Designing a minibinder against a Pseudomonadota Zn-ribbon protein

The target was a Zn-ribbon-containing, possibly RNA-binding protein from Pseudomonadota, or perhaps one domain of it.

Target sequence: MRKSRGFHSITDSIAQDKSLSGLIQRANQLKKLNDELQLRLPAQVKGMCRLANIRGETAVFICYTQMEASKIRMYSRSILQIMQAEFKISVKKLQLKVELKH

Starting minibinder sequence: HPVYSKKELERLLKKLMRHIKKFFGKELTTKEKFREAVEEFLEERGALLDELQDNGVTDEDIDKLVEEVFNE

However plausible they seem, the structures and binding effects described here were all computed, and none was measured.

1. The first candidate changed binder Asn55 to His, in helix 3, and was predicted to bind about as well as the starting design. Neither side chain kept a steady hold on the target. Binder Glu51 gained a hydrogen bond to target Asn53, to no evident benefit, and the starting design remained the parent sequence.

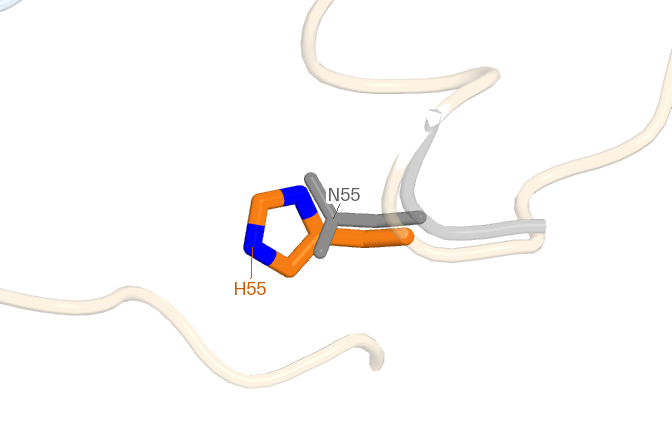
Binder Asn55 to His, with the old side chain in gray and the new in orange; target residues, blue in close-ups, are too distant to appear here. The close-ups each come from a single predicted structure, whose polar contacts are dashed; the description keeps to bonds found in a majority of the models.

2. Mutating binder Glu43 to Ala, in helix 2, left predicted binding essentially unchanged. The glutamate had only grazed target Arg50, while the alanine made a backbone hydrogen bond to it, and binder Ala47 lost its contact with target Asn53. These small changes may have offset each other, and the mutation was not kept.

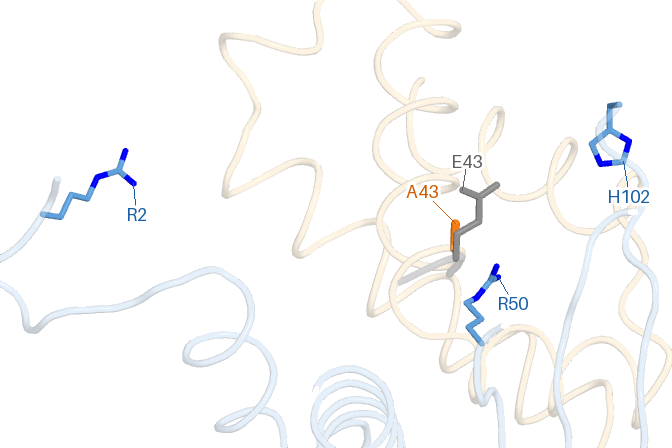
Binder Glu43 to Ala, with target Arg2, Arg50 and His102.

3. In binder helix 1, Phe23 to His made little difference to predicted binding. Phenylalanine had rested against target Ser9 and Ile10. Histidine stayed against Ile10 and hydrogen-bonded to Ser9, while binder Ala47 parted from target Asn53. A spot that paired a hydroxyl with a hydrocarbon side chain apparently accepted either ring. Phe23 stayed.

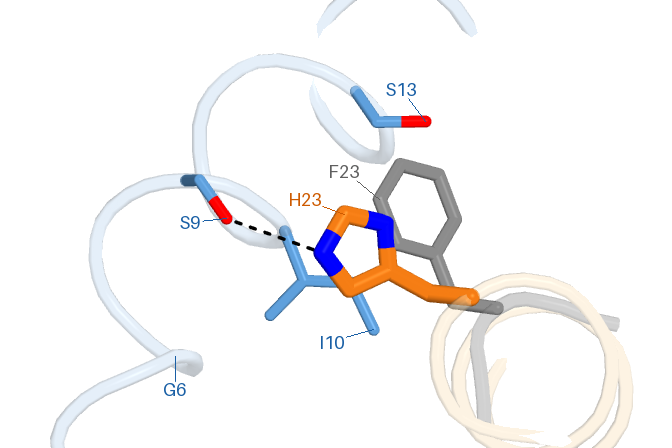
Binder Phe23 to His, beside target Gly6, Ser9, Ile10 and Ser13.

4. The candidate carrying Glu36 to Gln, in binder helix 2, was predicted to bind much like the parent sequence. Neither residue engaged the target consistently, so the negative charge probably mattered little to the interface. The mutation was set aside.

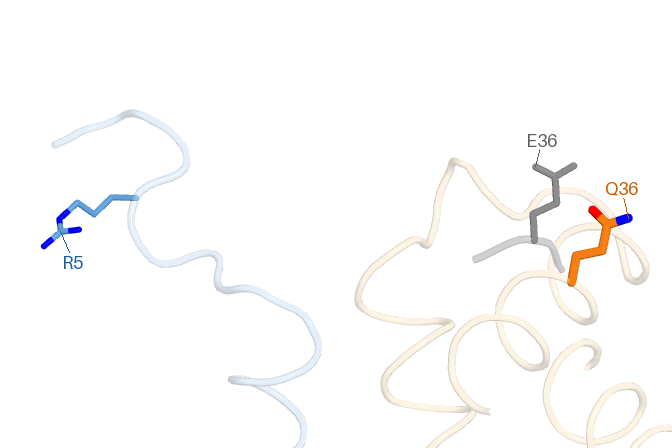
Binder Glu36 to Gln, shown with target Arg5.

5. One turn along that helix, binder Glu40 to Lys had no appreciable effect on predicted binding. Neither the acid nor the base found a lasting target partner, which may explain why a full charge reversal was tolerated. A hydrogen bond appeared between binder Arg45 and target Thr11, but the parent sequence stood.

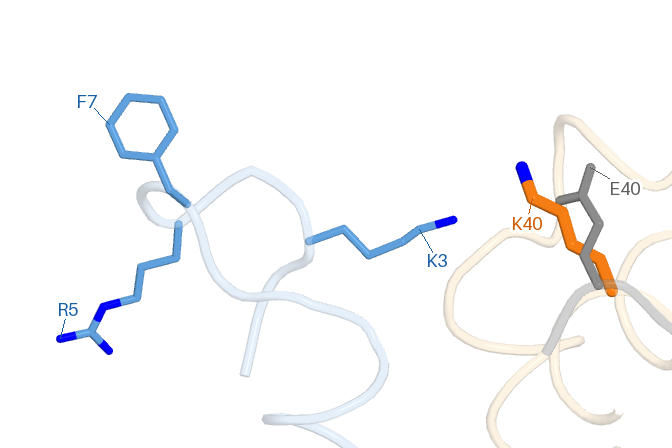
Binder Glu40 to Lys, with target Lys3, Arg5 and Phe7.

6. Predicted binding also held level with binder Glu44 to Gln, in helix 2. Both side chains merely brushed target Lys31, so there was no established salt bridge for the neutral amide to break. Binder Ala47 lost touch with target Asn53, and the mutation was not carried forward.

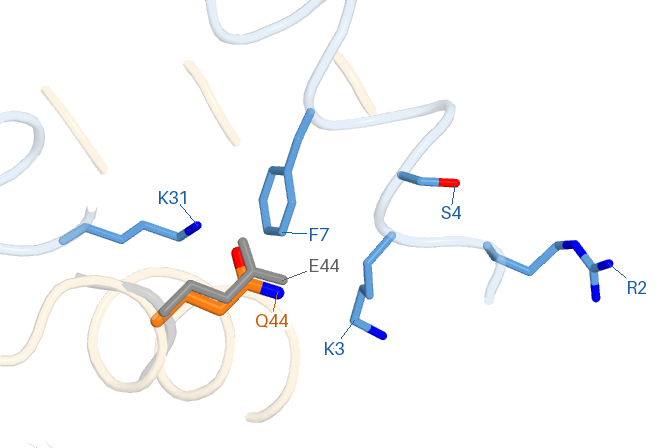
Binder Glu44 to Gln, among target Arg2, Lys3, Ser4, Phe7 and Lys31.

7. Shortening binder Ile20 to Val, in helix 1, was predicted to weaken binding. Both residues lay against target Ile10, so the partner did not change. Valine has one carbon fewer, however, and probably filled the space beside that hydrophobic side chain less snugly. The parent sequence kept its isoleucine.

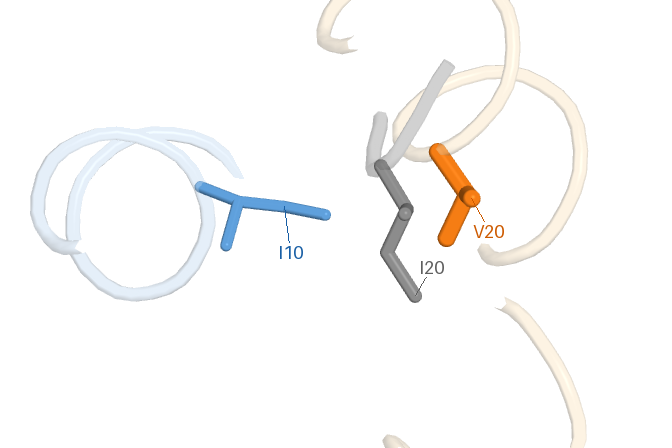
Binder Ile20 to Val, next to target Ile10.

8. With Val66 to Phe, in helix 4, the binder was predicted to bind better. Neither residue made sustained contact with the target, but binder Glu43 gained a salt bridge to target Arg50 and a hydrogen bond to target Tyr64. The larger side chain may have adjusted how the binder's helices sat together, although the contacts did not establish that link. This candidate became the parent sequence.

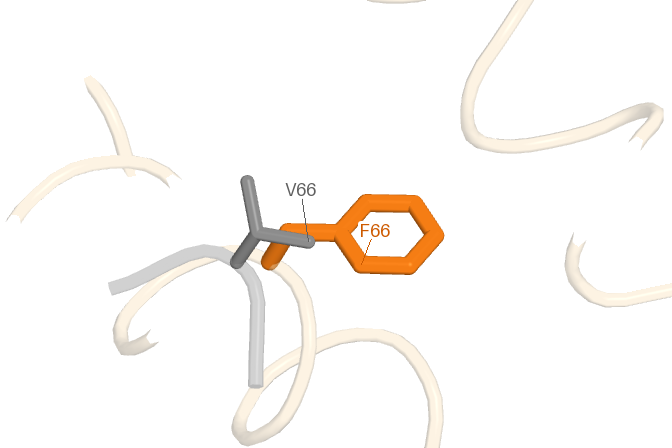
Binder Val66 to Phe, with no target residue near enough to be drawn.

9. Changing binder Glu51 to Pro, in helix 3, gave a candidate predicted to bind worse. In the current parent sequence, the glutamate formed a salt bridge with target Arg55; proline instead leaned on target Leu30 and Asn53. The binder shifted, gaining contacts that included a salt bridge from its Asp50 to target Arg50. Meanwhile binder Glu43 lost its links to target Arg50 and Tyr64, and binder Leu16 left target Ile24. Proline restricts the backbone and lacks an amide hydrogen, so it may have strained the helix. The mutation was dropped.

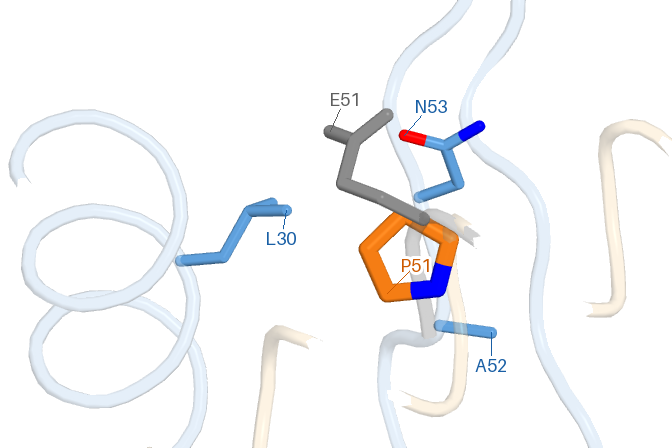
Binder Glu51 to Pro, with the old binder overlaid on the new pose, near target Leu30, Ala52 and Asn53.

10. A binder loop mutation, Glu27 to Val, was predicted to weaken binding. Neither residue had a stable target contact. Elsewhere, binder Leu16 came away from target Leu20 and Ile24, while binder Lys15 settled against that same leucine. A branched, hydrophobic residue may have suited the loop poorly, but the contacts offered no direct explanation. Glu27 was retained.

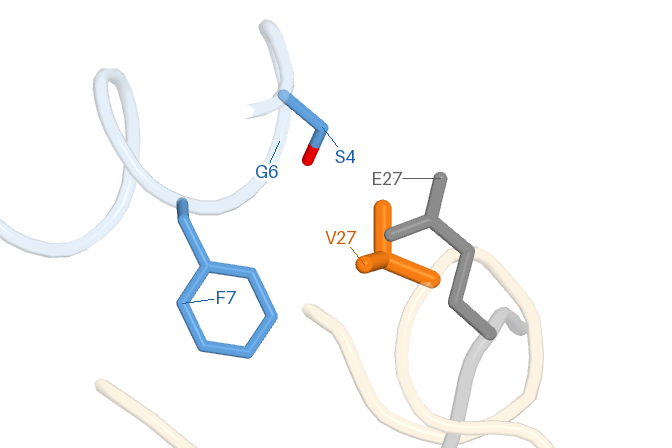
Binder Glu27 to Val, shown with target Ser4, Gly6 and Phe7.

11. The candidate with Leu12 to Met, in binder helix 1, was predicted to bind worse than the parent sequence. Leucine had spanned target Ser19, Leu20 and Leu23, whereas methionine reached only Leu20. Binder Lys15 traded its salt bridge with target Asp17 for contact with target Leu20, and binder Leu16 lost target Leu20 and Ile24. This patch seemed to need leucine's branched shape as well as its hydrophobicity, and methionine was not adopted.

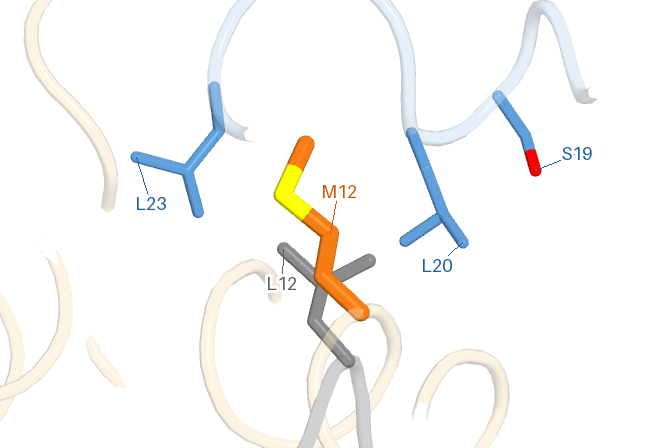
Binder Leu12 to Met, with target Ser19, Leu20 and Leu23.

12. In the loop after binder helix 2, Arg45 to Gln was predicted to strengthen binding. Arginine had lain along target Ala27 and Lys31 and hydrogen-bonded to target Asn28. Glutamine instead met target Ile24 as the binder repositioned. Binder Gly46 now bonded to Asn28 through its backbone, and binder Tyr4 hydrogen-bonded to the backbone of target Leu23. There were losses too, including the contacts of binder His19 with target Ile14 and Asp17. A shorter, neutral residue may have sat more comfortably near the positive Lys31. The mutation joined Phe66 in the parent sequence.

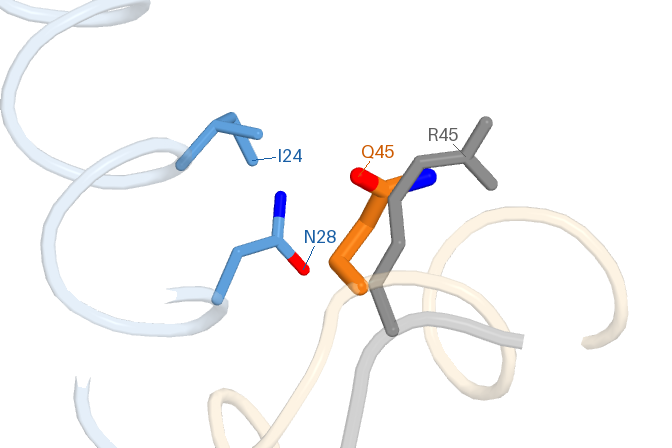
Binder Arg45 to Gln, with the old binder overlaid on the new pose, beside target Ile24 and Asn28.

13. Mutating binder Glu51 to Ile, in helix 3, produced a candidate predicted to bind better. Glutamate had by now been resting against target Arg26 and forming a salt bridge with it; isoleucine instead nestled against target Ala27 and Leu30. Binder His1, Pro2 and His19 gained contacts with target Ile54, Arg26 and Ile14, respectively, while some others, including the hydrogen bond from binder Tyr4, disappeared. Proline had also reached Leu30, in an earlier parent sequence, so the benefit plausibly required a nonpolar side chain that also suited a helix. This candidate became the parent sequence.

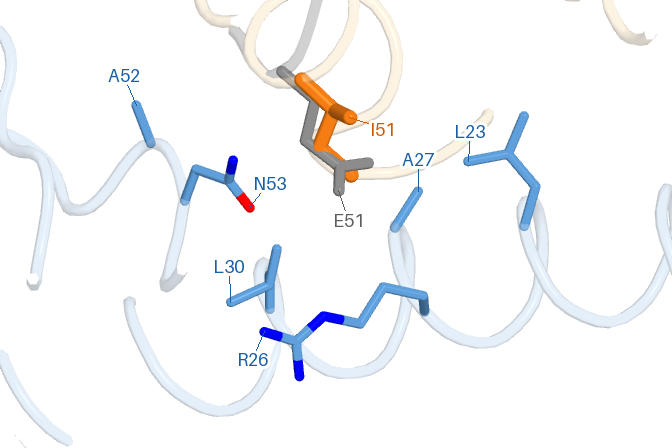
Binder Glu51 to Ile, among target Leu23, Arg26, Ala27, Leu30, Ala52 and Asn53.

14. Binder Phe24 to Lys, in helix 1, was predicted neither to strengthen nor to weaken binding appreciably. Both residues touched target Ile10, suggesting that the hydrocarbon stretch of lysine could stand in for the ring. The parent sequence was unchanged.

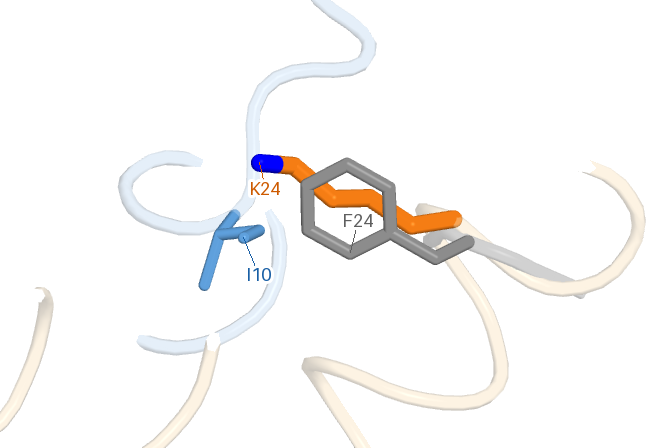
Binder Phe24 to Lys, next to target Ile10.

15. Predicted binding stayed about the same with binder His19 to Ile, in helix 1. Histidine had hydrogen-bonded to target Ser13 and touched target Ile14, whereas isoleucine lay against target Ile10 and Ser13. Binder Ile20 lost target Ile10, and binder Glu40 and Phe41 lost target Phe7. The new nonpolar contact perhaps made up for those losses, and His19 was kept.

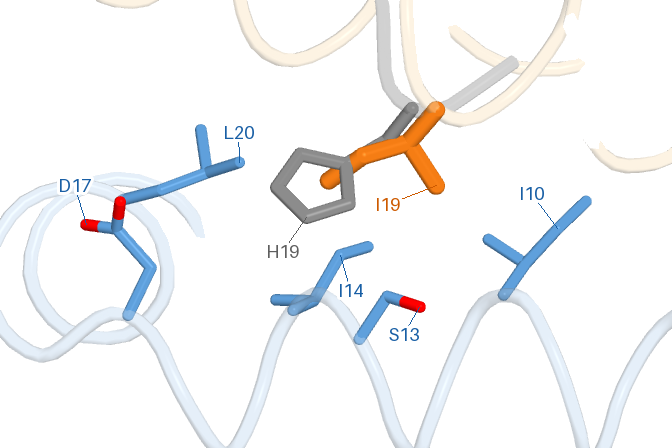
Binder His19 to Ile, with target Ile10, Ser13, Ile14, Asp17 and Leu20.

16. The candidate bearing Leu65 to Ile, in binder helix 4, was predicted to bind on a par with the parent sequence. Neither isomer maintained contact with the target. Binder His1 picked up target Ile89 without evident advantage, and the mutation went no further.

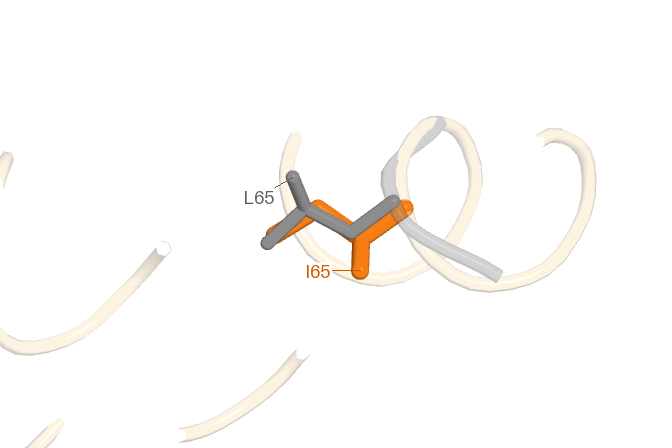
Binder Leu65 to Ile, with no target residue close enough to show.

17. Trimming binder Glu44 to Ser, in helix 2, left predicted binding roughly where it was. Glutamate now rested on target Phe7, which serine scarcely reached. Binder Phe23 and Ile51 gained contacts with target Gly6 and Leu23, respectively, and binder Gln45 hydrogen-bonded to target Asn28. Together with the earlier glutamine at position 44, this suggested that neither charge nor length was critical there. Glu44 remained.

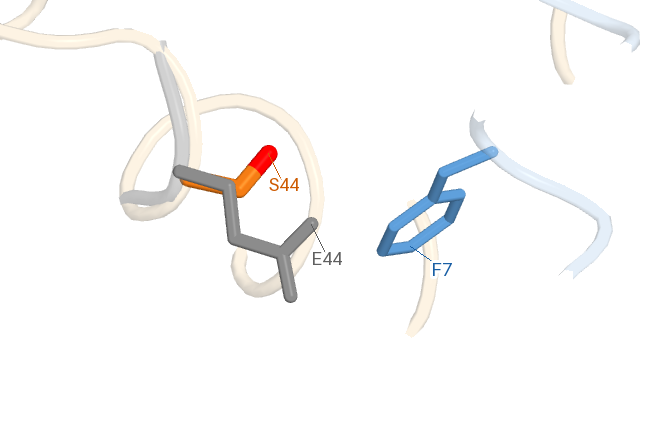
Binder Glu44 to Ser, beside target Phe7.

18. Enlarging binder Ala37 to Phe, in helix 2, brought no clear change in predicted binding. Alanine had hardly reached target Phe7, while the new ring pressed against both it and target Ile10. Binder Glu40, however, moved from target Phe7 to target Lys3, so the ring may largely have replaced existing contact. The mutation was not kept.

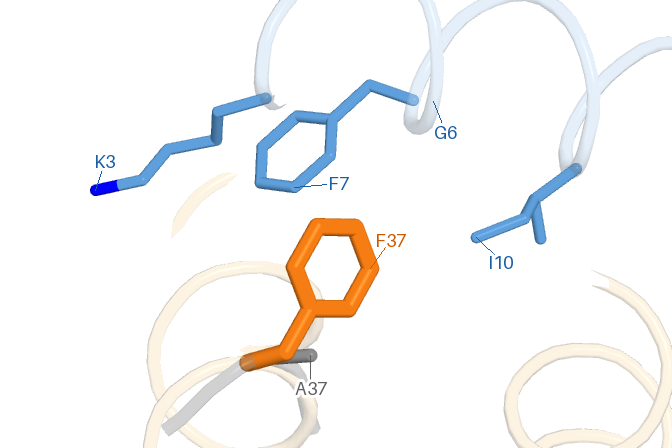
Binder Ala37 to Phe, with target Lys3, Gly6, Phe7 and Ile10.

The best design overall was candidate 13, which combined Val66 to Phe, Arg45 to Gln and Glu51 to Ile. It was predicted to bind far better than the starting design, and its interface was modelled with confidence.

Final minibinder sequence: HPVYSKKELERLLKKLMRHIKKFFGKELTTKEKFREAVEEFLEEQGALLDILQDNGVTDEDIDKLFEEVFNE

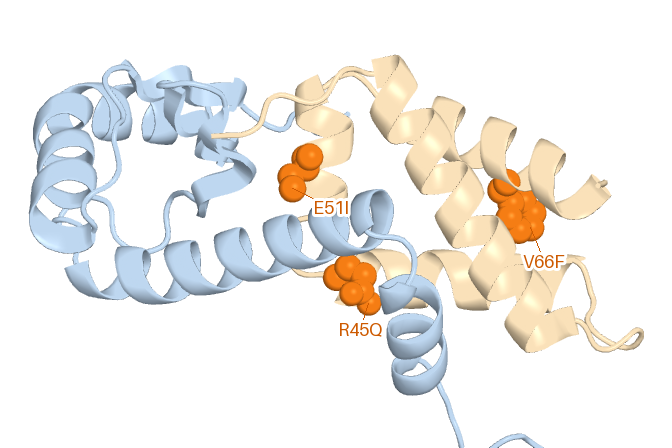
The whole final complex, with the target in pale blue, the binder in pale orange and the side chains that differ from the start as orange spheres.

What this target wanted, according to the predictions, was first a well-fitted hydrophobic cover for its helices. Binder Leu12 and Leu16 shared target Leu20, while binder Tyr4, Leu9, Leu12 and Leu48 surrounded target Leu23. Binder Ile20, Phe23, Phe24 and Phe41 gathered around target Ile10. Leucine was favored at binder position 12 and isoleucine at 20, whereas 23 and 24 tolerated histidine and lysine, respectively.

The predictions also favored neutral glutamine at binder position 45, against target Ile24, and nonpolar isoleucine at 51, against target Ala27 and Leu30. A bulky phenylalanine at binder position 66 helped, apparently indirectly. Salt bridges completed the modelled interface, joining binder Lys15 to target Asp17, binder Asp50 to target Arg50, and binder Asp54 to target Arg55 and Lys97, although no mutation tested those positions directly.

The binder changes to avoid, on these predictions, were a smaller valine at 20, a flexible methionine at 12, proline within the helix at 51 and valine in the loop at 27. Altering the charges along helix 2, or adding bulk at 37, offered little. Across the candidates, a new contact alone was a poor guide, and the predictions appeared to favor side chains that suited both the target's surface and the binder's own fold.